Mutating a nanobody against a MIP18 family-like domain-containing protein

Target sequence: MTQPSDHGIAAPTTMILHGEVRSIDQFAEDEAALMEAIIAGLRTVTDPEIPVNIYDLGLIYRIELKDDGVVEIDMTLTAPGCPVAGQMLGWVQQAVGVVEGVSDVKMKLVFDPPWDKSRMSDEVQLELGLI

Starting nanobody, numbered sequentially along the chain: QVQLVESGGGLVQAGGSLRLSCAASGRTDDIFLMGWFRQAPGKEREFVAVVYWDDDSTDYAHSVKGRFTISRDNAKNTVYLQMNSLKPEDTAVYYCAVFLFAGDPDDNEYWGQGTQVTVSS

Folding the sequences together gives this model.
């Protein structure tokens, strides 16, 4: 039996359902499954500079589920000047857009608060040699 | 390829105002945002303000909200940063940046050379 190897996401993604911030345990069963599928899709997208998926890297600041299957995602970069920002947005749109129940994905590249490595778990930072 | 031309920096007293401009030329059909970042001596580059090309929405760093306004000239690929109520801590080199949708990884964001803003007390 494999347990998750981190002690939770070091900087949690804000999850919004129907305009209100909610924890996943407050979702109906089908909405929770949808959010988990979206997160699984995000975990297939890897930052080209740091070999960690963008969800575990802490780049996803907000996921909002709208009533009509529209998903809004606020995402940041590890630093201003990341050379692949436009490509990463496209990769995220594709990875989330194929999830059953998602009708549209609206991406926003945000810069506040700035990302830093503390958004990764200590285990991920050790694997990367940052601590 | 996008080229950026910045102007408007300078020396100003605390409480004063400056207006920066940044004009983009070249491949501008793929812009998804333009904005301003700044770097003070000994500090990392930080976000200041952005305008999104698809819906003209804007966002600001917490430290400048209410004092700075980013705007876009619809007839030109030009953004402006109106900086009011300037404080000494706003002293920095201000960089214009443009981010493009998809393309060559080496060609999807561009930065200006920077313009110095110095706010004296």
């Amino acid at each position: 039996m494999t347990q998750p190897s981190d002690h939770g996401i070091a900087a949690p993604t804000t999850m919004i359902l129907h305009g209100e911030v909610r924890s996943i345990d407050q979702f109906a069963e089908d909405e929770a499954a949808l959010m988990e599928a979206i997160i699984a899709g995000l975990r297939t997208v890897t930052d080209p500079e740091i070999p960690v998926n963008i969800y575990d890297l802490g780049l996803i600041y907000r996921i909002e589920l709208k009533d009509d299957g529209v998903v809004e995602i606020d995402m940041t970069l590890t630093a201003p000047g990341c050379p692949v920002a436009g490509q990463m947005l496209g990769w995220v749109q594709q990875a989330v857009g194929v999830v059953e129940g998602v009708s549209d994905v609206k991406m926003k590249l945000v810069f506040d608060p700035p990302w830093d490595k503390s958004r990764m778990s200590d285990e991920v930072q050790l694997e990367l040699g940052l601590i | 390829q996008v080229q950026l031309v910045e102007s408007g920096g300078g020396l100003v007293q605390a409480g004063g105002s400056l207006r920066l401009s940044c004009a983009a030329s070249g491949r501008t059909d793929d812009i998804f945002l333009m904005g301003w970042f700044r770097q003070a001596p000994g500090k990392e580059r930080e976000f200041v303000a952005v305008v999104y090309w698809d819906d003209d929405s804007t966002d600001y760093a917490h430290s400048v909200k209410g004092r700075f306004t980013i705007s876009r000239d619809n007839a030109k690929n030009t953004v402006y940063l109106q900086m009011n109520s300037l404080k000494p801590e706003d002293t920095a080199v201000y960089y214009c940046a443009v981010f493009l949708f998809a393309g060559d990884p080496d060609d999807n964001e561009y930065w200006g050379q920077g313009t110095q803003v110095t706010v004296s007390s």

All structures here are predictions, and every effect on binding is computed from the modelled interface rather than measured.

Candidate 1 combines L33A in CDR1, Y52R in CDR2 and P105S in CDR3, and is a much poorer predicted binder than the starting design. In the start, binder L33 rests on target L109, Y52 lies against target K108 and hydrogen-bonds to the L109 backbone, and P105 meets target Q87. The mutant cannot be placed reliably on the target, so there are no new contacts to compare. Removing so much nonpolar surface at once may be responsible. The start remains the parent.

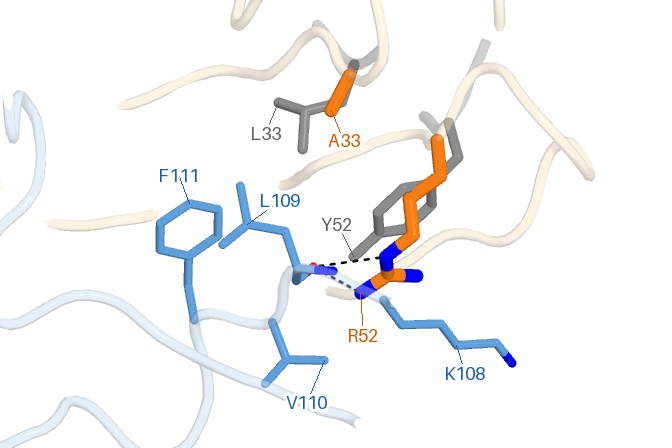
Y52R and L33A are shown by target K108, L109, V110 and F111, with old side chains in gray, new ones in orange and target residues in blue. Throughout, dashed lines are the polar contacts of just the one model drawn; the discussion ignores those that don't recur across predictions.

Candidate 2 carries F32H in CDR1 and A102S in CDR3, a pair computed to be favorable. F32 lies on the target's helical L89, whereas H32 sits against strand residue K108 and hydrogen-bonds to the target L109 backbone. Histidine keeps a flat ring while adding polar nitrogens, which plausibly suits an exposed strand. Position 102 has no consistent contact before or after, and binder W111 loses target G81. Both mutations go into the new parent.

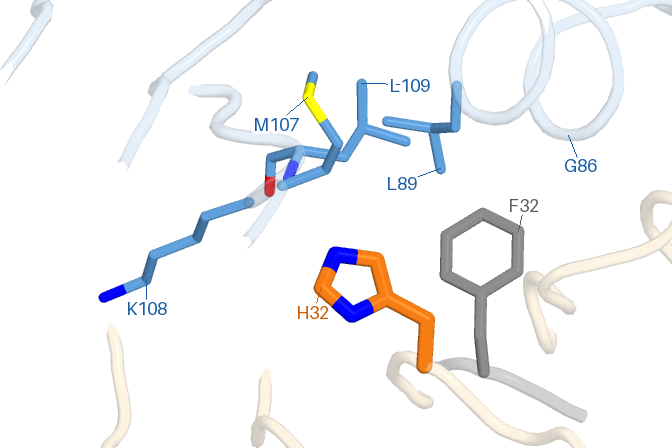
F32H is shown with target L89, M107, K108 and L109.

Candidate 3, with L33V, Y52R and S102L, is a poorer predicted binder. Binder position 33 trades target F111 for L109, and L102 only grazes target G86. R52 keeps the tyrosine's packing and backbone hydrogen bond but brings a positive charge close to target K108, while H32 loses its contact with that lysine. Repulsion may contribute, and new contacts from binder V50 and D59 around target F111 do not make up the difference. The parent stays.

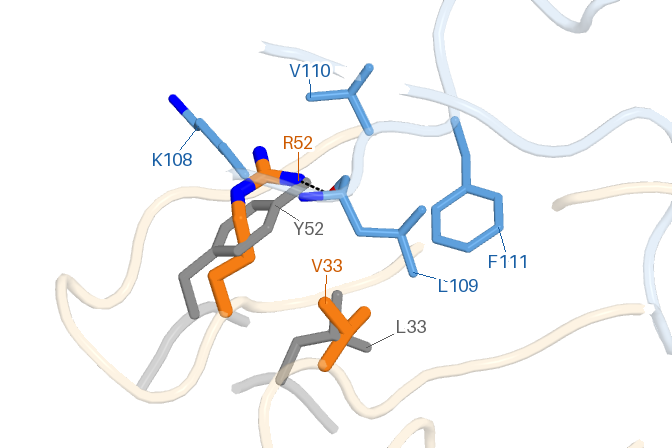
Y52R and L33V are shown with target K108, L109, V110 and F111.

Candidate 4 pairs S57G in CDR2 with E109D in CDR3, and predicted binding is essentially unchanged. G57 gives up a faint contact with target K108. Binder E109 only skims target C82 through A85, while the shorter D109 nestles in and hydrogen-bonds to the backbone of A85, G86 and Q87. A carboxylate is a natural partner for the start of a helix, but the added bonds bring no net gain, perhaps because binder F99 loses target F111. Neither mutation is kept.

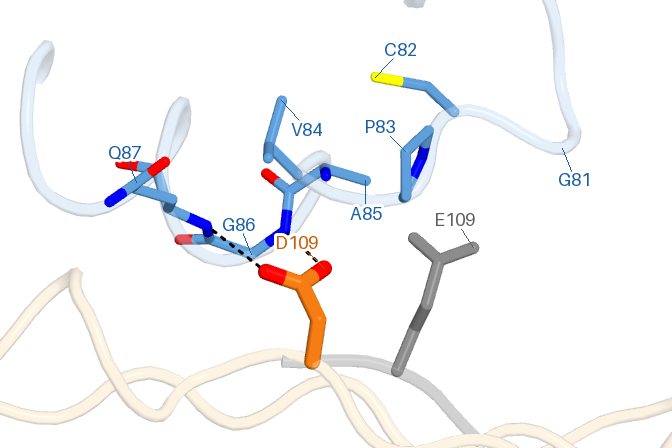
E109D is shown with target G81 through Q87.

Candidate 5 makes two CDR3 mutations, P105V and N108Q, and is a better predicted binder. The local changes are modest: V105 touches target Q87 more lightly than proline does, and Q108 lies on target G86 just as asparagine does. Elsewhere, binder F101 gains target Q93 and binder W111 regains G81, although H32 leaves K108. Replacing the rigid proline and lengthening the amide may let the loop settle better against the helix. This candidate becomes the parent.

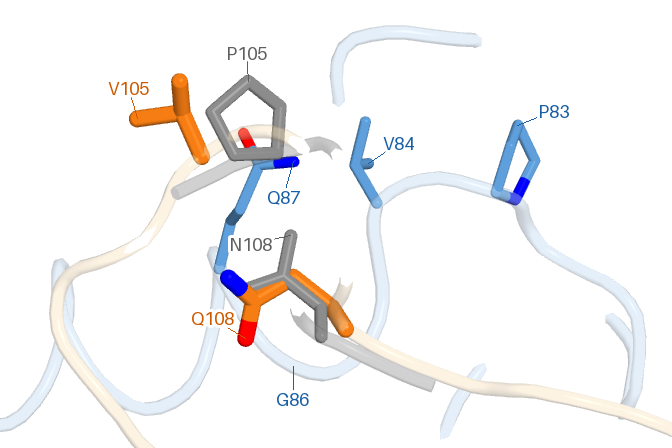
N108Q and P105V are shown with target P83, V84, G86 and Q87.

In candidate 6, S57Q and the CDR3 mutation F101S are together computed to be unfavorable. Q57, like serine, hardly reaches target K108. The larger change is at binder position 101, where phenylalanine covers target L89, G90 and Q93 on the helix and M107 on the strand. A small, polar serine holds none of these, which is the likely cost. The parent is retained.

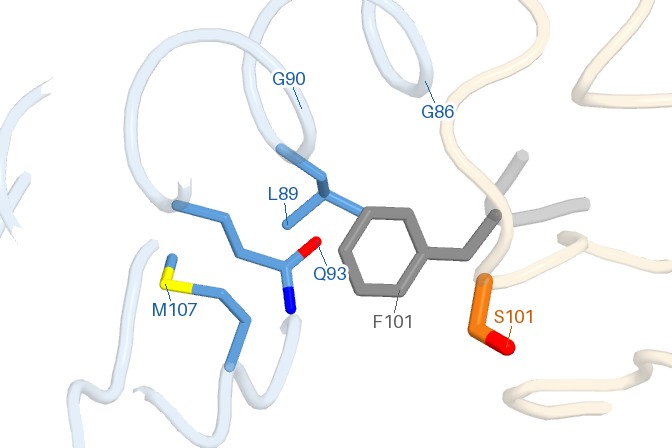
F101S is shown with target L89, G90, Q93 and M107.

Candidate 7 introduces H32I and reverts the binder's glutamine with Q108N. It is a far poorer predicted binder. The isoleucine side chain cannot hydrogen-bond, so the link to the target L109 backbone gives way to a glancing contact with L89. N108 keeps target G86 and adds V84, but binder F101 loses Q93 and M107. Weaker anchoring of both CDR1 and CDR3 could explain the drop, and the pair is discarded.

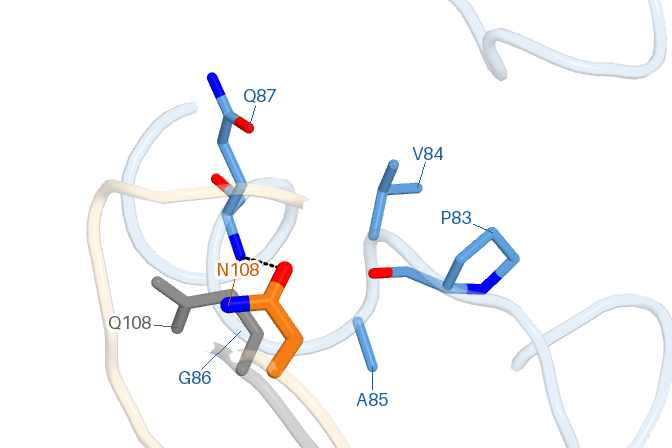
Q108N is shown with target P83 through Q87.

Candidate 8 alters CDR3 with F99L, F101Q and V105T, and the set is computed to be unfavorable. Binder F99 spans target A85, L109 and F111, whereas L99 reaches only L109. Q101 has no lasting contact with the patch that phenylalanine covers, and T105 brushes target Q87 as valine does. A new salt bridge from binder K65 to target D112 apparently cannot replace the two aromatic rings. The parent is unchanged.

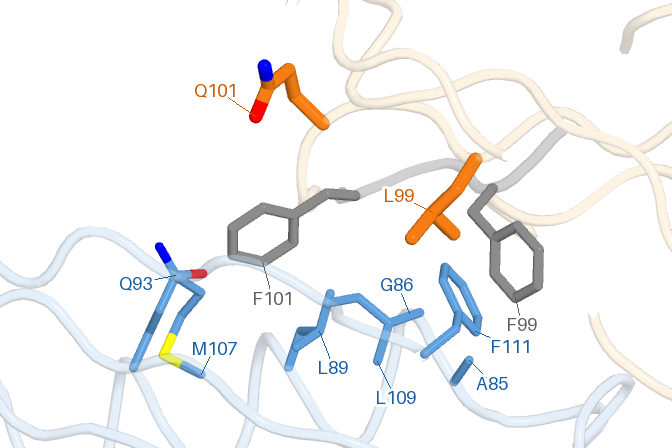
F99L and F101Q are shown with target A85, L89, Q93, M107, L109 and F111.

With S57F and F101L, candidate 9 is a much poorer predicted binder. F57 finds target V110, and L101 keeps L89, Q93 and M107 while losing G90. These changes look mild, but binder H32 loses its backbone hydrogen bond, and both L33 and F99 come off target F111. Binder V50 and D59 engage that region instead. The bulky residue at 57 may shift how the nanobody sits, though its effect is not isolated. Both mutations are dropped.

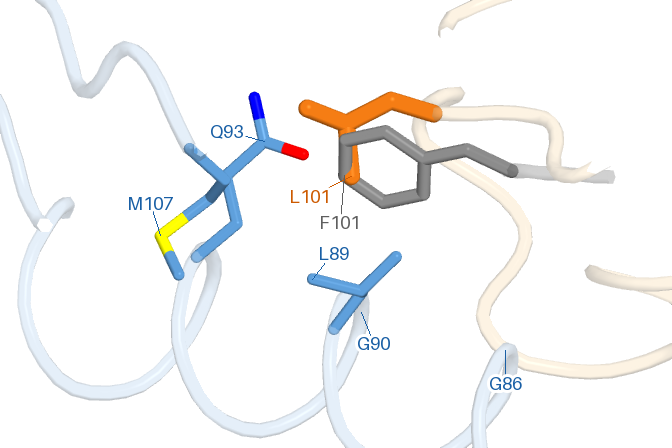
F101L is shown with target L89, G90, Q93 and M107.

Candidate 10 tests L33W with L100K in CDR3, a combination computed to be strongly unfavorable. W33 touches target L109 and F111 just as leucine does, and K100 loses the light contact L100 makes with target G86. Binder F99 moves off L109 and F111 toward G86 and L89, and binder W111 loses P80. The large indole probably crowds F99 out of the surface they share. The parent carries on.

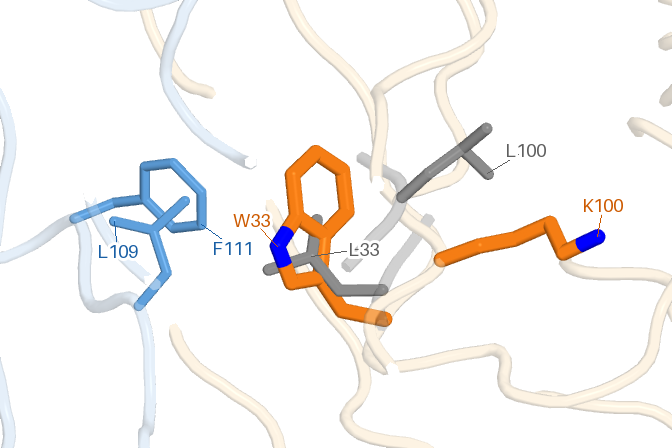
L33W and L100K are shown with target L109 and F111.

H32L and Y52R make up candidate 11, a far poorer predicted binder. Like isoleucine, L32 forfeits the hydrogen bond to the target L109 backbone and only grazes L89, which binder F101 now loses. R52 retains the tyrosine's contacts with target K108 and L109, so any cost at that position is not evident from the contacts. The missing histidine bond is the clearer suspect, and neither mutation is kept.

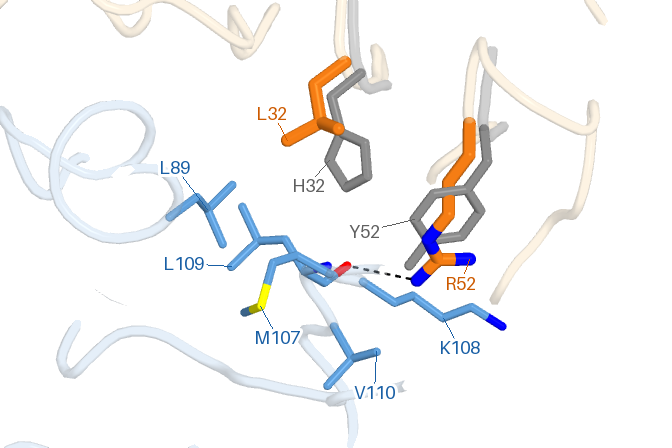
Y52R and H32L are shown with target L89, M107, K108 and L109.

Candidate 12 brings together L33G, Y52Q and F101I, and is computed to be highly unfavorable. Glycine has no side chain to cover target L109 and F111, and I101 retains only L89 from the phenylalanine's patch. Q52 preserves the tyrosine's contacts. Binder H32 switches its hydrogen bond to the target M107 backbone, and binder D55 forms a salt bridge with target K108, but the lost hydrophobic packing seems to matter more. The parent stays.

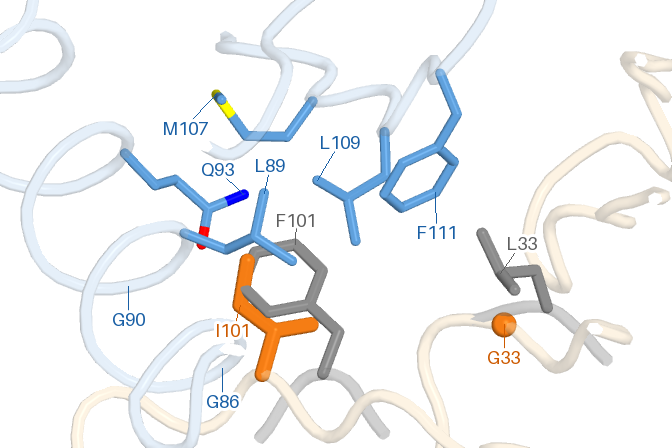
F101I and L33G are shown with target L89, G90, Q93, M107, L109 and F111.

Candidate 13 pairs S57Q with Q108N and is a poorer predicted binder. Q57 now hydrogen-bonds to target K108, which serine only brushes, and binder N108 rests on target G86 as glutamine does. The contacts do not explain this decline, but they show that an extra hydrogen bond need not improve the prediction. The candidate is set aside.

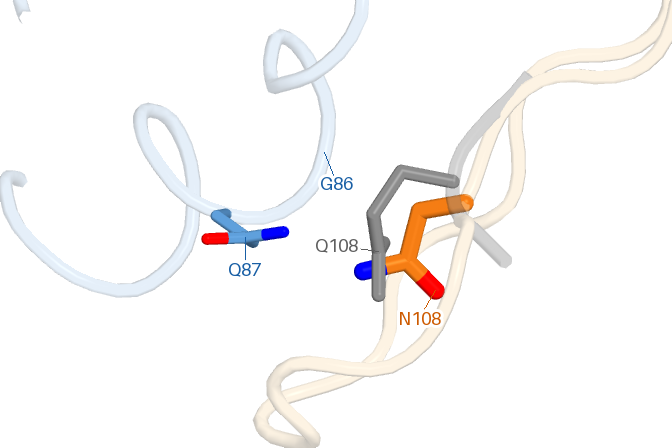
Q108N is shown with target G86 and Q87.

For candidate 14, F101I plus E109D, the computed effect is about neutral. I101 holds target L89 and M107 but not G90 or Q93. Binder D109 settles on target P83 in place of the glutamate's faint contacts, without the backbone bonds seen in candidate 4, and H32 regains target K108. A smaller hydrophobic residue can thus be tolerated at 101, possibly because these gains offset it. The parent is kept.

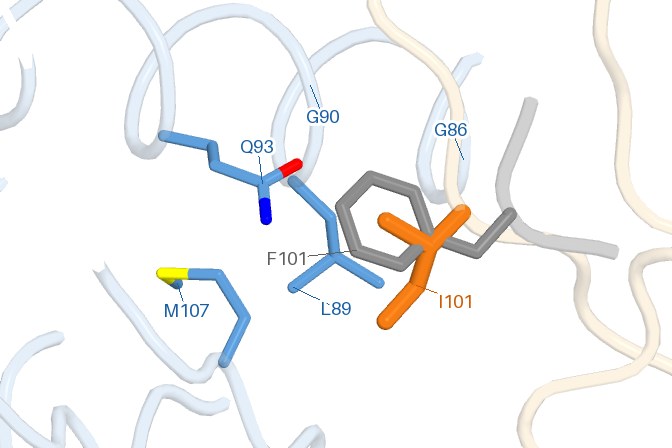
F101I is shown with target L89, G90, Q93 and M107.

Candidate 15, carrying H32T and L100P, is computed to be unfavorable. Threonine is polar, but it makes no stable target contact and is presumably too short to reach the target L109 backbone as histidine does. P100 skims target G86 much like leucine, although its ring may constrain CDR3, and the neighboring F101 loses target Q93. Neither mutation goes forward.

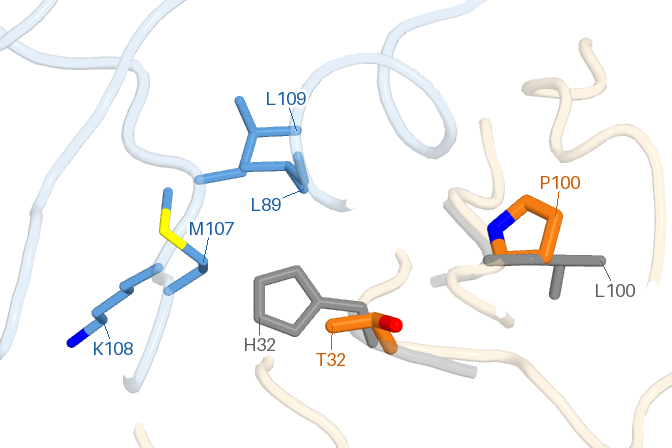
H32T and L100P are shown with target L89, M107, K108 and L109.

Candidate 16 combines L33W with Q108T, giving a poorer predicted binder. W33 again keeps target L109 and F111, and again binder F99 leaves F111 and picks up G86, which supports the idea of crowding. The short, branched T108 loses the glutamine's contact with target G86, and binder F101 loses Q93. The parent stands.

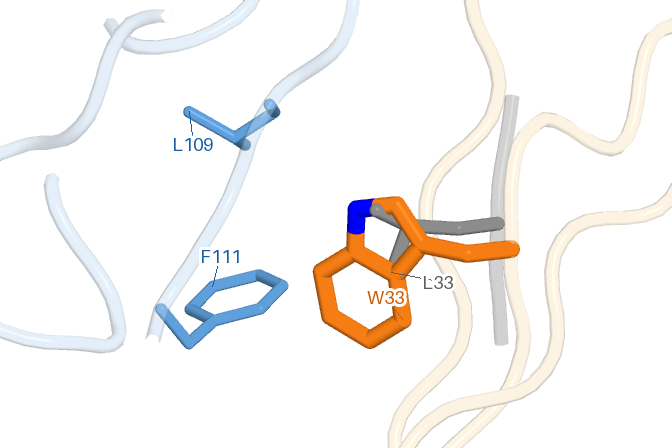
L33W is shown with target L109 and F111.

Candidate 17 adds F101Y to the reversions V105P and Q108N, and the three are computed to be unfavorable. P105 regains closer contact with target Q87, and N108 adds a hydrogen bond to the target G86 backbone. Y101, however, loses L89, G90 and Q93 and only grazes M107. Its hydroxyl may fit this largely nonpolar patch badly, though undoing the mutations of candidate 5 could also account for the result. The parent is retained.

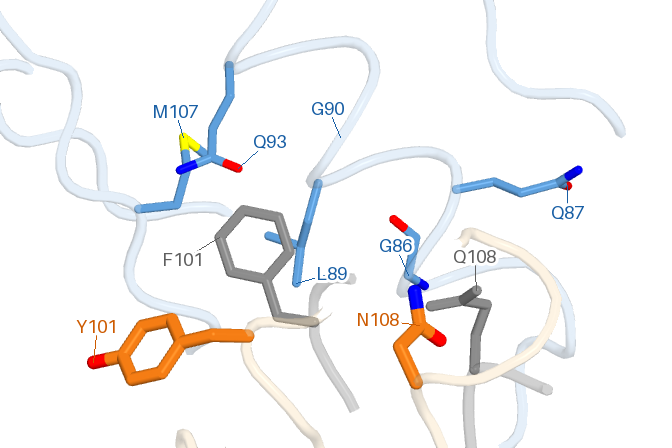
F101Y and Q108N are shown with target G86, Q87, L89, G90, Q93 and M107.

Candidate 18 carries L33V, L100M and E109V, and is a better predicted binder. V33 keeps target F111 while releasing L109, and binder V50 joins it on F111. M100 grazes target G86 as leucine does, and F101 loses Q93. Binder V109 lightly touches target C82, P83 and A85, replacing a charged glutamate beside a mostly nonpolar loop. Removing that charge may help, but the contacts change little and no single mutation can be credited. All three are carried forward.

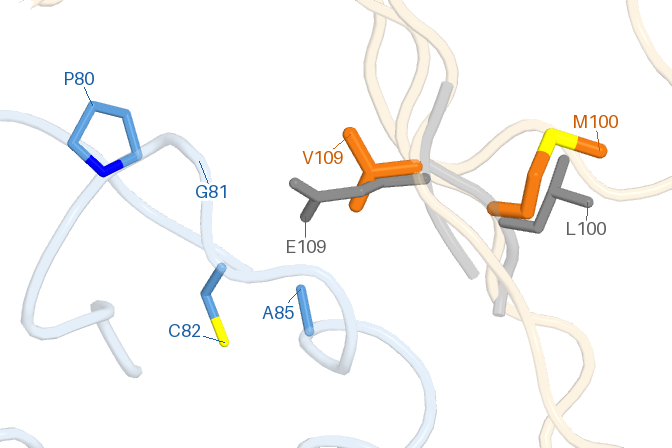
E109V and L100M are shown with target P80, G81, C82 and A85.

Candidate 18 is the best design overall and a much better predicted binder than the start, with a confidently modelled interface. It differs from the start by F32H, L33V, L100M, A102S, P105V, N108Q and E109V.

Final sequence: QVQLVESGGGLVQAGGSLRLSCAASGRTDDIHVMGWFRQAPGKEREFVAVVYWDDDSTDYAHSVKGRFTISRDNAKNTVYLQMNSLKPEDTAVYYCAVFMFSGDVDDQVYWGQGTQVTVSS

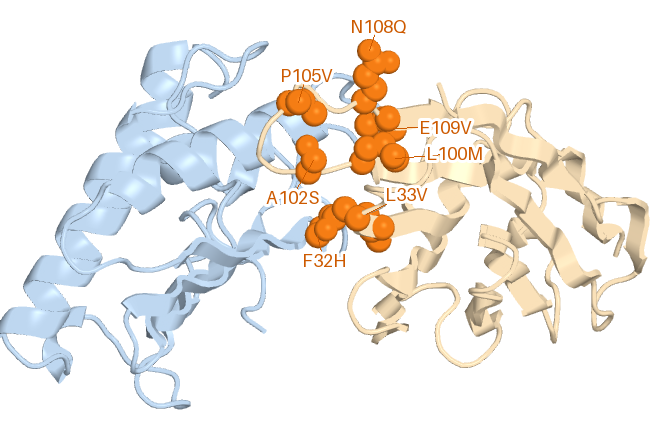
The whole final complex is shown with the target in pale blue, the binder in pale orange and side chains that differ from the start as orange spheres.

The predictions favor a binder that surrounds target F111 with hydrophobic side chains, here V33, F37, F47, V50 and F99. Binder F99 also reaches target A85 and L109, while framework F37 and W111 cover the loop at P80 and G81. Position 33 appears to need a medium-sized aliphatic residue, since candidates with glycine, alanine or tryptophan there all fare worse.

Along the target strand, the models favor rings that can hydrogen-bond to the L109 backbone: histidine at binder position 32 and tyrosine at 52, which also lies against K108. On the helix they favor phenylalanine at 101, covering target L89 and G90 along with nearby M107, and isoleucine is tolerated there in one combination. Binder D107 rests on target G86, and V105 with Q108 is preferred to the starting pair.

The predictions argue against polar residues at binder position 101, arginine at 52, replacing H32, shortening Q108 and enlarging S57, although each was tried only alongside other mutations. Extra hydrogen bonds and salt bridges elsewhere bring no computed gain when the hydrophobic packing is weakened.